A phenylalanine on one of the target's helices offers a broad, hydrophobic ring for a binder to cover. The target is a Myb/SANT-like DNA-binding domain-containing protein from Rhizophagus irregularis, and the binder is a nanobody. All structures and outcomes here come from computer prediction, and real binding may differ.

Target sequence: MAALVPFVPPPPPPFQWTINAARQLIAERRNLHQQFERIANRHHVNAWTIIANRVFAATGFAATSRQCSTKWNTLKRGYENLSRIINNNDDDILIISPNSFNRACFANMNDEFWLQTGNYY

Starting nanobody: QVQLVESGGGLVQAGGSLRLSCTASGYNGNFYAMAWYRQAPGKERELVAAILVNGVTGYADSVKGRFTISRDNTKNTVSLQMDSLKPEDTAVYYCNAIIADDETDTNEEFWGQGTQVTVSS

Predicted complex (target, then binder):
């Protein structure tokens, strides 16, 4: 038997969100916002499971409930950072972050629904 | 080492039925998600149907009510029952499977080689 070094395939790439899946995540989080307001934090995993299932059903993008909640926090931070830059007298948002993930999702989040309480229109 | 093998494709008259099957080998666990995609000549590959390990399903609008996806977790098999077939369903159909790790941000994706479905008018 020849003494050969076995080929070890490279590890798979890190899990990466597409813009389409991220936009669906935002929409599904919006749809469940009232549940997040009404339920205790320890039960939020149930709402995130519903979101993960709906993102999967709509797009085929297979993210777990934890991956969805983590991405939502990243999207919120990205929105808040970009919103702050705009408010500091930057007149051309296209120059700031052309084609960035944060810019691609900005319009989907500019109603700031996660800051609102109750049913709004 | 993971291999997906499709079967059940062929030629069928419009209005007829086919059942596609895909069996995975080289993996001892349950895939988080399994799916069927299709690609017609000159078109992009599109999601047809998908199913999570917990049984949640999603369908493209063009196939809702006509196609049914199911999986057998004990055999790592996914099936697609295709009824009321139309000439526009003609495509190469691909099996897809996903291993997801809830604690790391890594998903691993596998594809079959495809099976031809041809629907004559």
């Amino acid at each position: 038997m020849a003494a050969l070094v076995p080929f070890v395939p490279p590890p798979p790439p890190p899990f990466q969100w597409t813009i389409n899946a991220a936009r669906q995540l935002i929409a599904e989080r919006r749809n469940l916002h009232q549940q997040f307001e009404r339920i205790a934090n320890r039960h939020h995993v149930n709402a995130w499971t519903i979101i993960a299932n709906r993102v999967f059903a709509a797009t085929g993008f297979a993210a777990t409930s934890r991956q969805c909640s983590t991405k939502w926090n990243t999207l919120k931070r990205g929105y808040e950072n970009l919103s702050r830059i705009i408010n500091n007298n930057d007149d051309d948002i296209l120059i700031i972050s052309p084609n960035s993930f944060n810019r691609a999702c900005f319009a989907n989040m500019n109603d700031e629904f996660w800051l609102q309480t109750g049913n709004y229109y | 080492q993971v291999q997906l093998v499709e079967s059940g494709g062929g030629l069928v008259q419009a209005g007829g039925s086919l059942r596609l099957s895909c069996t995975a080998s080289g993996y001892n666990g349950n895939f988080y998600a399994m799916a069927w995609y299709r690609q017609a000549p000159g078109k992009e590959r599109e999601l047809v149907a998908a199913i999570l390990v917990n049984g949640v399903t999603g369908y493209a609008d063009s196939v809702k009510g006509r196609f049914t996806i199911s999986r057998d977790n004990t055999k790592n098999t996914v099936s697609l029952q295709m009824d009321s077939l139309k000439p526009e369903d003609t495509a190469v159909y691909y099996c897809n499977a996903i291993i997801a790790d809830d604690e790391t941000d890594t998903n691993e994706e596998f594809w079959g080689q495809g099976t031809q479905v041809t629907v004559s008018s």

Numbering runs sequentially along each chain, without an antibody scheme. The phenylalanine is target F56, initially covered by binder A33, A50 and L52. Nearby lie a target loop carrying A62, A63 and T64, then helical R66 and Q67, with F15 on another loop. The starting nanobody is the current lead until a mutant outranks it.

The first mutant changes E to Y at position 103, in CDR3, and ranks about the same. The glutamate only grazes target R66, and the tyrosine finds no lasting partner. Binder D105 also loses its contact with target F15, at no evident cost. The current lead stays.

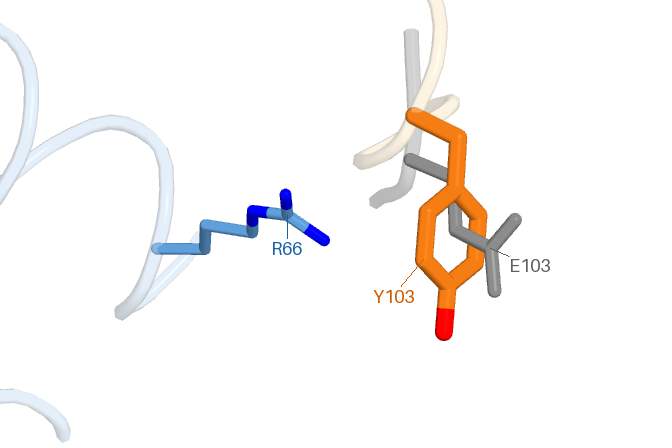
E to Y at position 103 near target R66, with the old side chain gray, the new one orange and target residues blue. In every panel, a dashed line is a polar contact in that particular model; the text counts only contacts that most of the models share.

With Y to E at position 32, in CDR1, predicted affinity falls sharply. The tyrosine rests against target A62 and T64 and hydrogen-bonds to the backbone of A63. The mutant cannot be placed reliably, but a charged carboxylate is plausibly a poor substitute for a ring on these small residues.

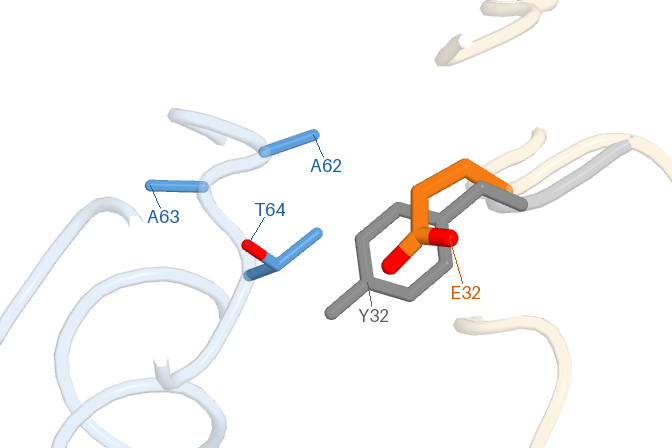
Y to E at position 32, overlaid on the earlier pose beside target A62, A63 and T64.

Changing E to F at position 108, in CDR3, leaves the ranking essentially unchanged. Neither side chain holds a contact with the target, so the added ring has nothing to cover. Binder L52 slips away from target N53, and the mutation is set aside.

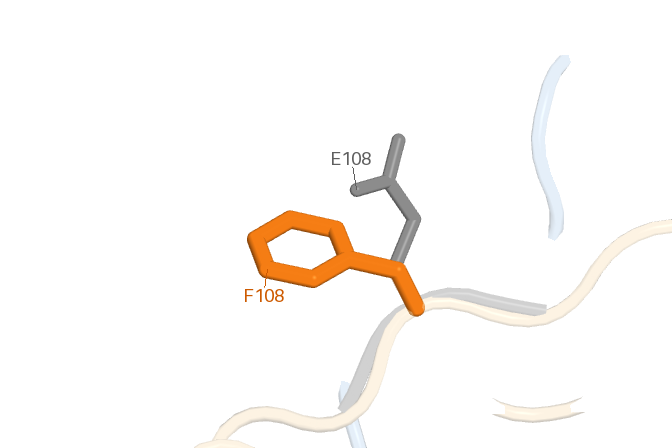
E to F at position 108, with no target residue close enough to draw.

Next comes Y to F at position 32, which ranks worse. Phenylalanine keeps the ring but lacks the hydroxyl, the likely donor to the backbone of target A63. The mutant's pose is uncertain, so the importance of that bond is an inference.

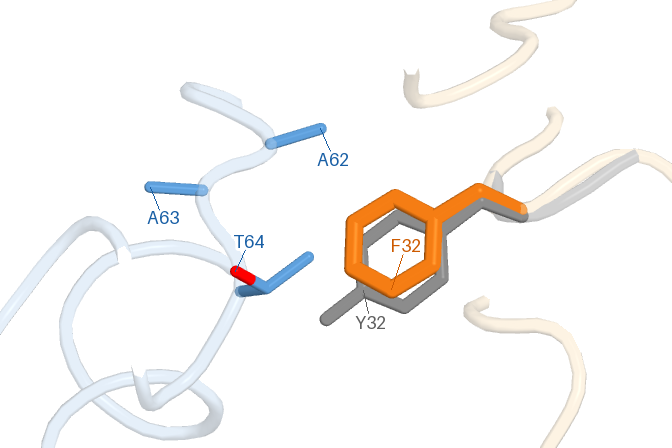
Y to F at position 32, overlaid on the earlier pose beside target A62, A63 and T64.

For Y to N at position 32, the ranking is far worse. Asparagine can donate a hydrogen bond, but is probably too short to reach target A63 or cover A62 and T64 as tyrosine does. No dependable pose emerges.

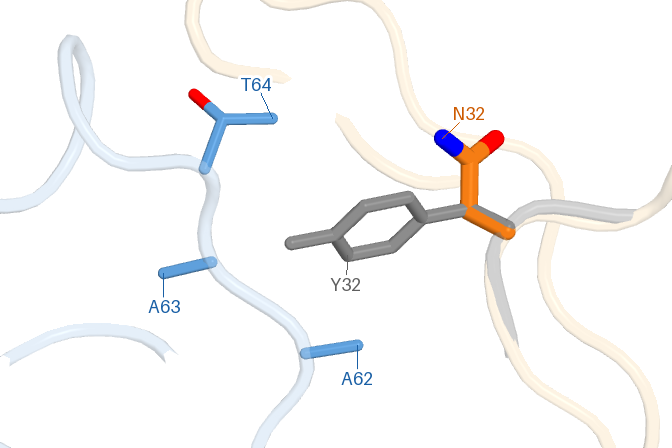
Y to N at position 32, overlaid on the earlier pose beside target A62, A63 and T64.

Substituting I to D at position 98, in CDR3, makes predicted affinity fall steeply. Isoleucine lies against the methyl group of target A62. The new arrangement is unresolved, though burying a charge there would be expected to cost energy.

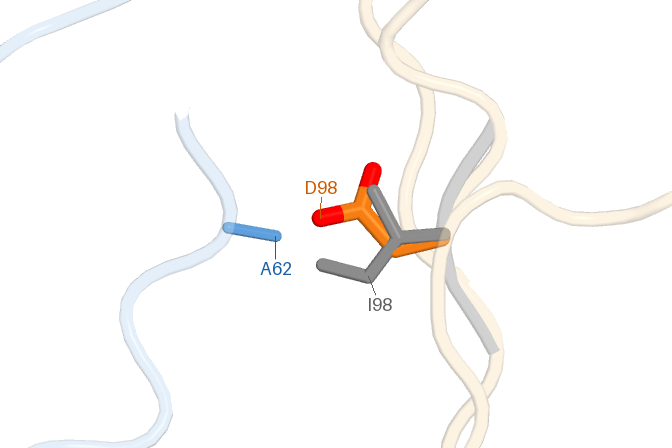
I to D at position 98, overlaid on the earlier pose beside target A62.

The mutant with Y to L at position 32 ranks worse, and its placement is doubtful. Leucine offers hydrophobic bulk for target A62 and T64, but no side-chain hydrogen bond to A63. Like phenylalanine, it loses less than glutamate or asparagine, suggesting that nonpolar surface does part of tyrosine's job.

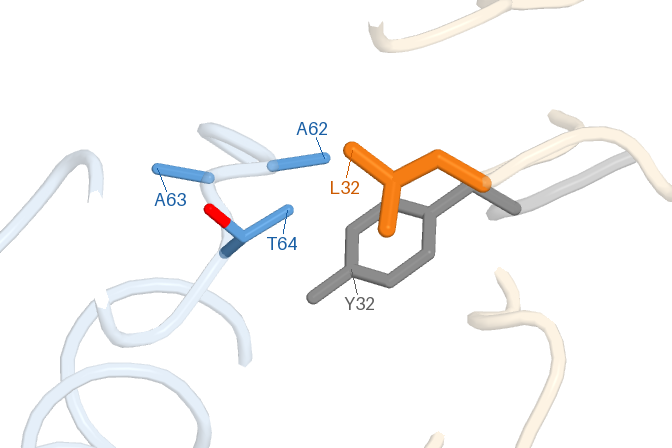
Y to L at position 32 beside target A62, A63 and T64.

After N to L at position 107, in CDR3, predicted affinity falls a long way. The asparagine leans on target F15 and hydrogen-bonds to Q67 and the backbone of A62. Leucine is similar in size but has no polar side-chain atoms, a likely reason for the loss, although the model settles on no pose.

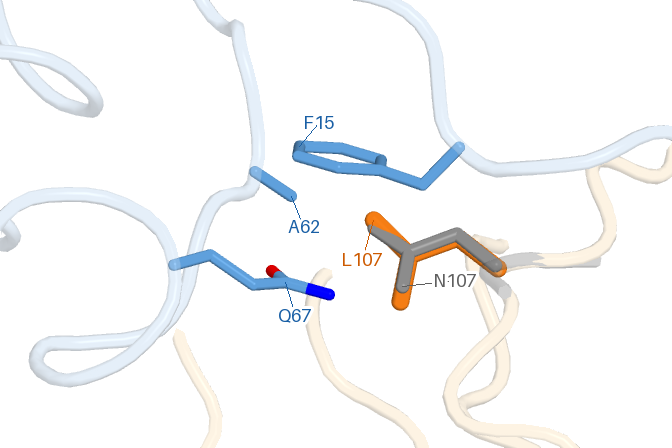
N to L at position 107, overlaid on the earlier pose among target F15, A62 and Q67.

A double mutant combines D to S at position 101 with N to E at position 107, both in CDR3, and ranks far worse. Binder D101 only brushes target Q67, whereas N107 bonds to Q67 and A62. Glutamate cannot donate hydrogen bonds as an amide does, which may matter. Without a trustworthy pose or separate mutants, neither mutation can take the blame alone.

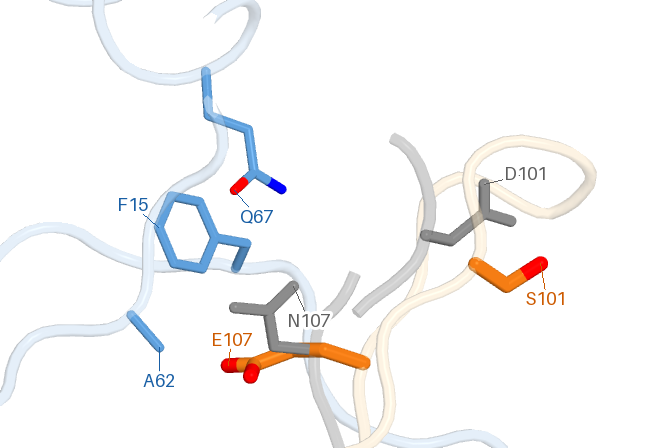
N to E at position 107 and D to S at position 101, overlaid on the earlier pose near target F15, A62 and Q67.

Predicted affinity falls with I to R at position 98, and the pose is again unclear. Arginine's long hydrocarbon stem might partly replace isoleucine against target A62, which would fit a smaller loss than with aspartate. Neither charge appears to suit this spot, and the starting nanobody remains the current lead.

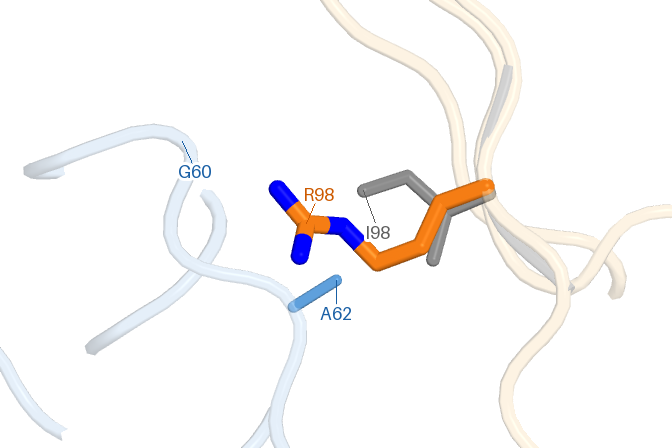
I to R at position 98, overlaid on the earlier pose near target G60 and A62.

With N to Q at position 107, predicted affinity rises. Glutamine preserves the contact with target F15 and the hydrogen bonds to Q67 and the A62 backbone. Elsewhere, binder L52 loses touch with target N53, and binder D105 with F15. These contacts do not explain the gain, though a longer amide may reach the same partners more comfortably. This mutant becomes the current lead.

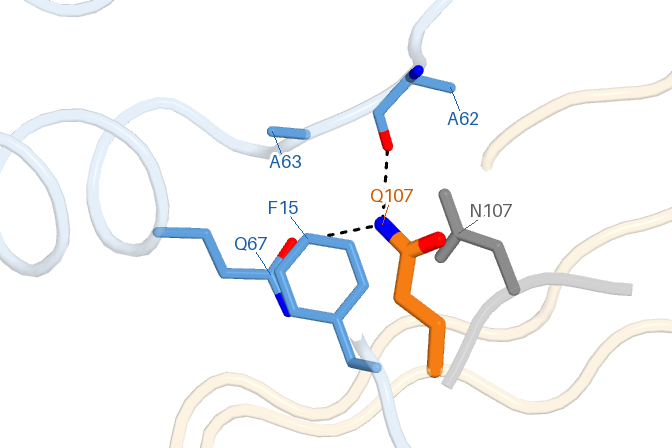
N to Q at position 107 among target F15, A62, A63 and Q67.

Next door in CDR3, T to S at position 106 ranks better. Threonine only skims target F15 and Q67, while the serine's backbone hydrogen-bonds to Q67. Removing the methyl branch perhaps lets the main chain settle into bonding position. The current lead now carries S106 and Q107.

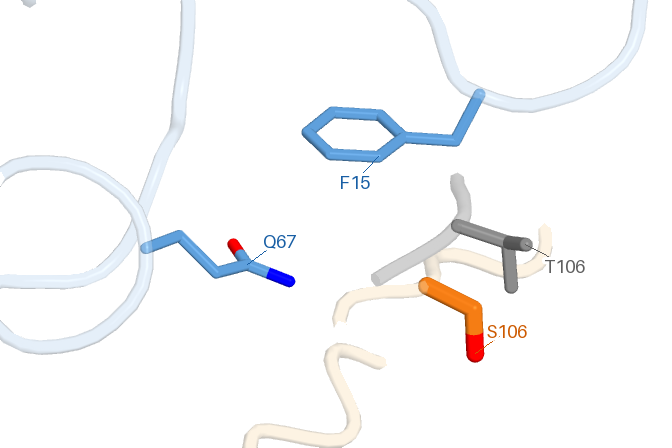
T to S at position 106 near target F15 and Q67.

Two CDR2 mutations come together, I to V at position 51 and G to A at position 58, and predicted affinity rises substantially. Position 51 is only marginally in touch with target F56, before and after. Glycine 58 is similarly peripheral, but alanine sits against target F56 and A57, plausibly filling a small hydrophobic gap. This mutant alone cannot divide the credit, and both mutations join the current lead.

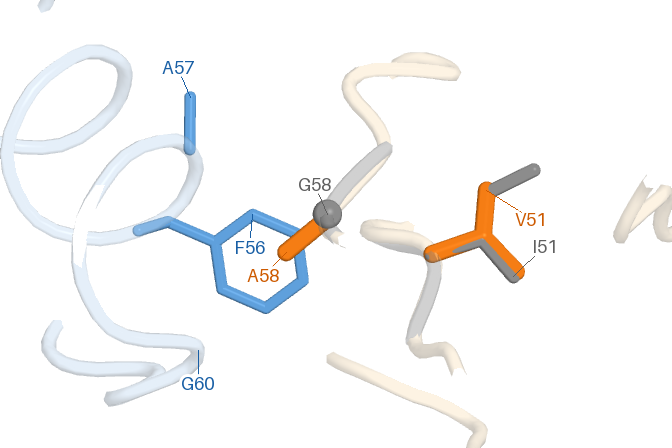
G to A at position 58 and I to V at position 51 near target F56, A57 and G60.

Pairing Y to N at position 32 with D to E at position 101 ranks worse. In the current lead, tyrosine covers target A62, A63 and T64 and bonds to the A63 backbone, while asparagine manages only a glancing contact with T64. Either acid at 101 merely brushes target Q67. The lost tyrosine is the likelier cause, given its earlier replacements, and the pair is discarded.

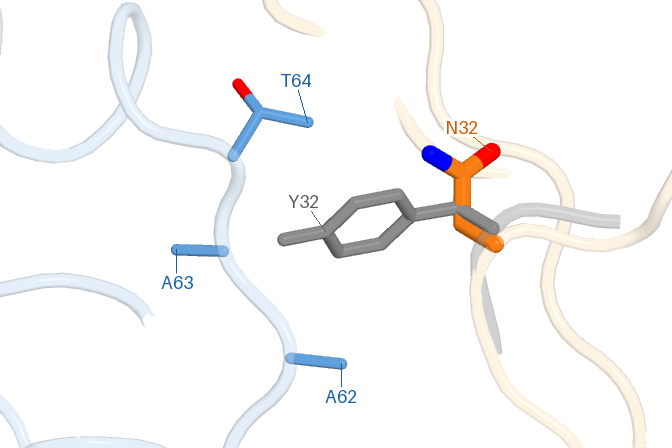
Y to N at position 32 beside target A62, A63 and T64.

On changing D to Y at position 102, in CDR3, predicted affinity falls. Aspartate hydrogen-bonds to target T64 and lies against R66. Tyrosine instead rests on T64 and bonds to R66 through its own backbone. Binder D105 gains a salt bridge with R66 and a backbone bond to Q67, while binder S106 loses its bond to Q67. The new contacts apparently fail to repay those lost, so D102 stays.

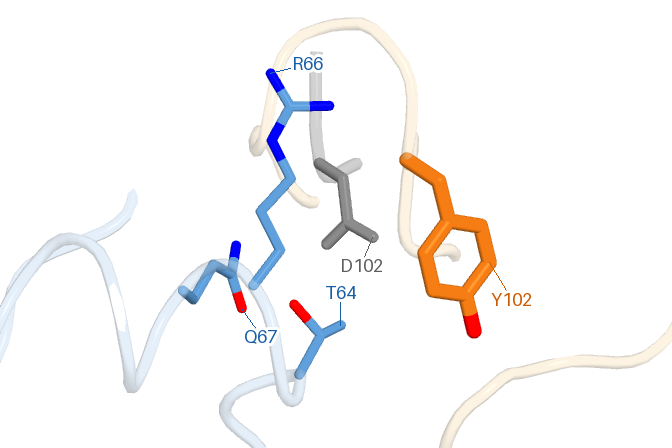
D to Y at position 102 near target T64, R66 and Q67.

The combination of E to D at position 103 and D to N at position 105, in CDR3, leaves predicted affinity level. D103 forms a salt bridge with target R66 that E103 lacks, while position 105 stays at the fringe of target F15, Q67 and T70. An exposed ion pair may add little because water competes for both charges, or the mutations may offset each other. Neither is kept.

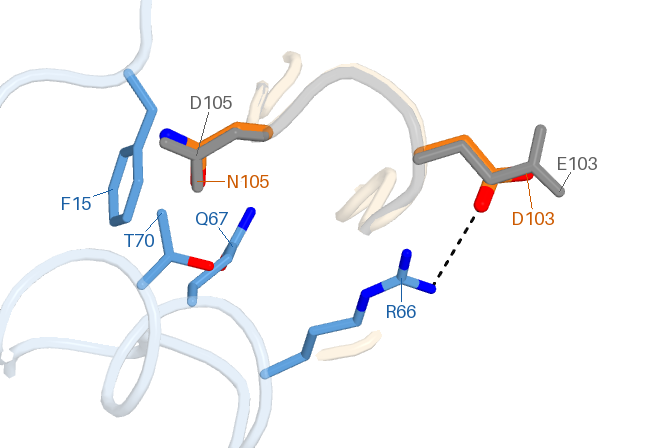
E to D at position 103 and D to N at position 105 near target F15, R66, Q67 and T70.

Reverting V to I at position 51 ranks about the same, with either residue only grazing target F56. This isolates alanine 58 as the likely source of the earlier double mutant's gain. The current lead keeps V51.

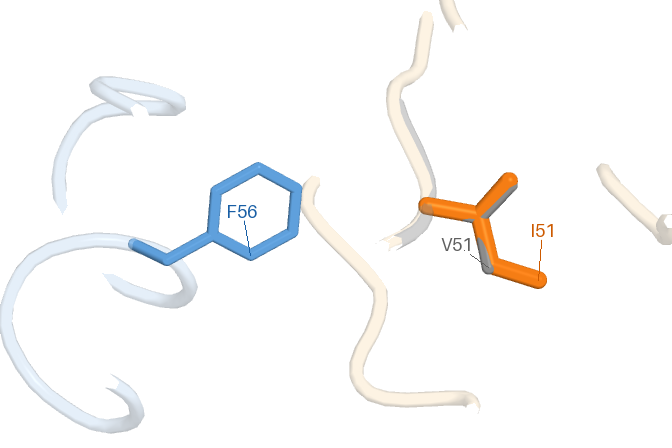
V to I at position 51 near target F56.

The best design overall carries V51, A58, S106 and Q107. It ranks far better than the start, and its interface is modelled with confidence.

Final nanobody: QVQLVESGGGLVQAGGSLRLSCTASGYNGNFYAMAWYRQAPGKERELVAAVLVNGVTAYADSVKGRFTISRDNTKNTVSLQMDSLKPEDTAVYYCNAIIADDETDSQEEFWGQGTQVTVSS

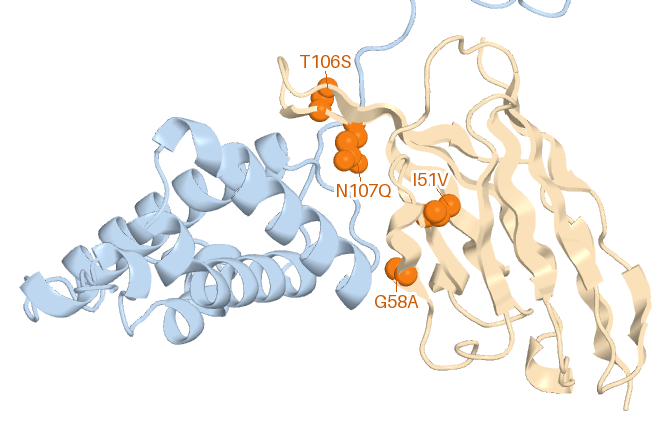
The final complex, with the target pale blue, the binder pale orange and side chains that differ from the start as orange spheres.

The predictions favor a binder that surrounds target F56 with nonpolar side chains: A50, L52, V56 and especially a small alanine at 58, which also reaches target A57. Along the target's A62 to T64 loop, they favor tyrosine at 32, supplying both a ring and a hydrogen bond, and hydrophobic isoleucine at 98. Toward target T64 and Q67, they favor precise polar contacts: aspartate at 102, serine at 106 with its backbone bond, and an amide at 107, preferably glutamine.

The same predictions argue against replacing Y32, putting a charge at 98, a bulky ring at 102, or losing the amide at 107. The changes tried at 51, 103, 105 and 108 make little difference, even when they add a salt bridge.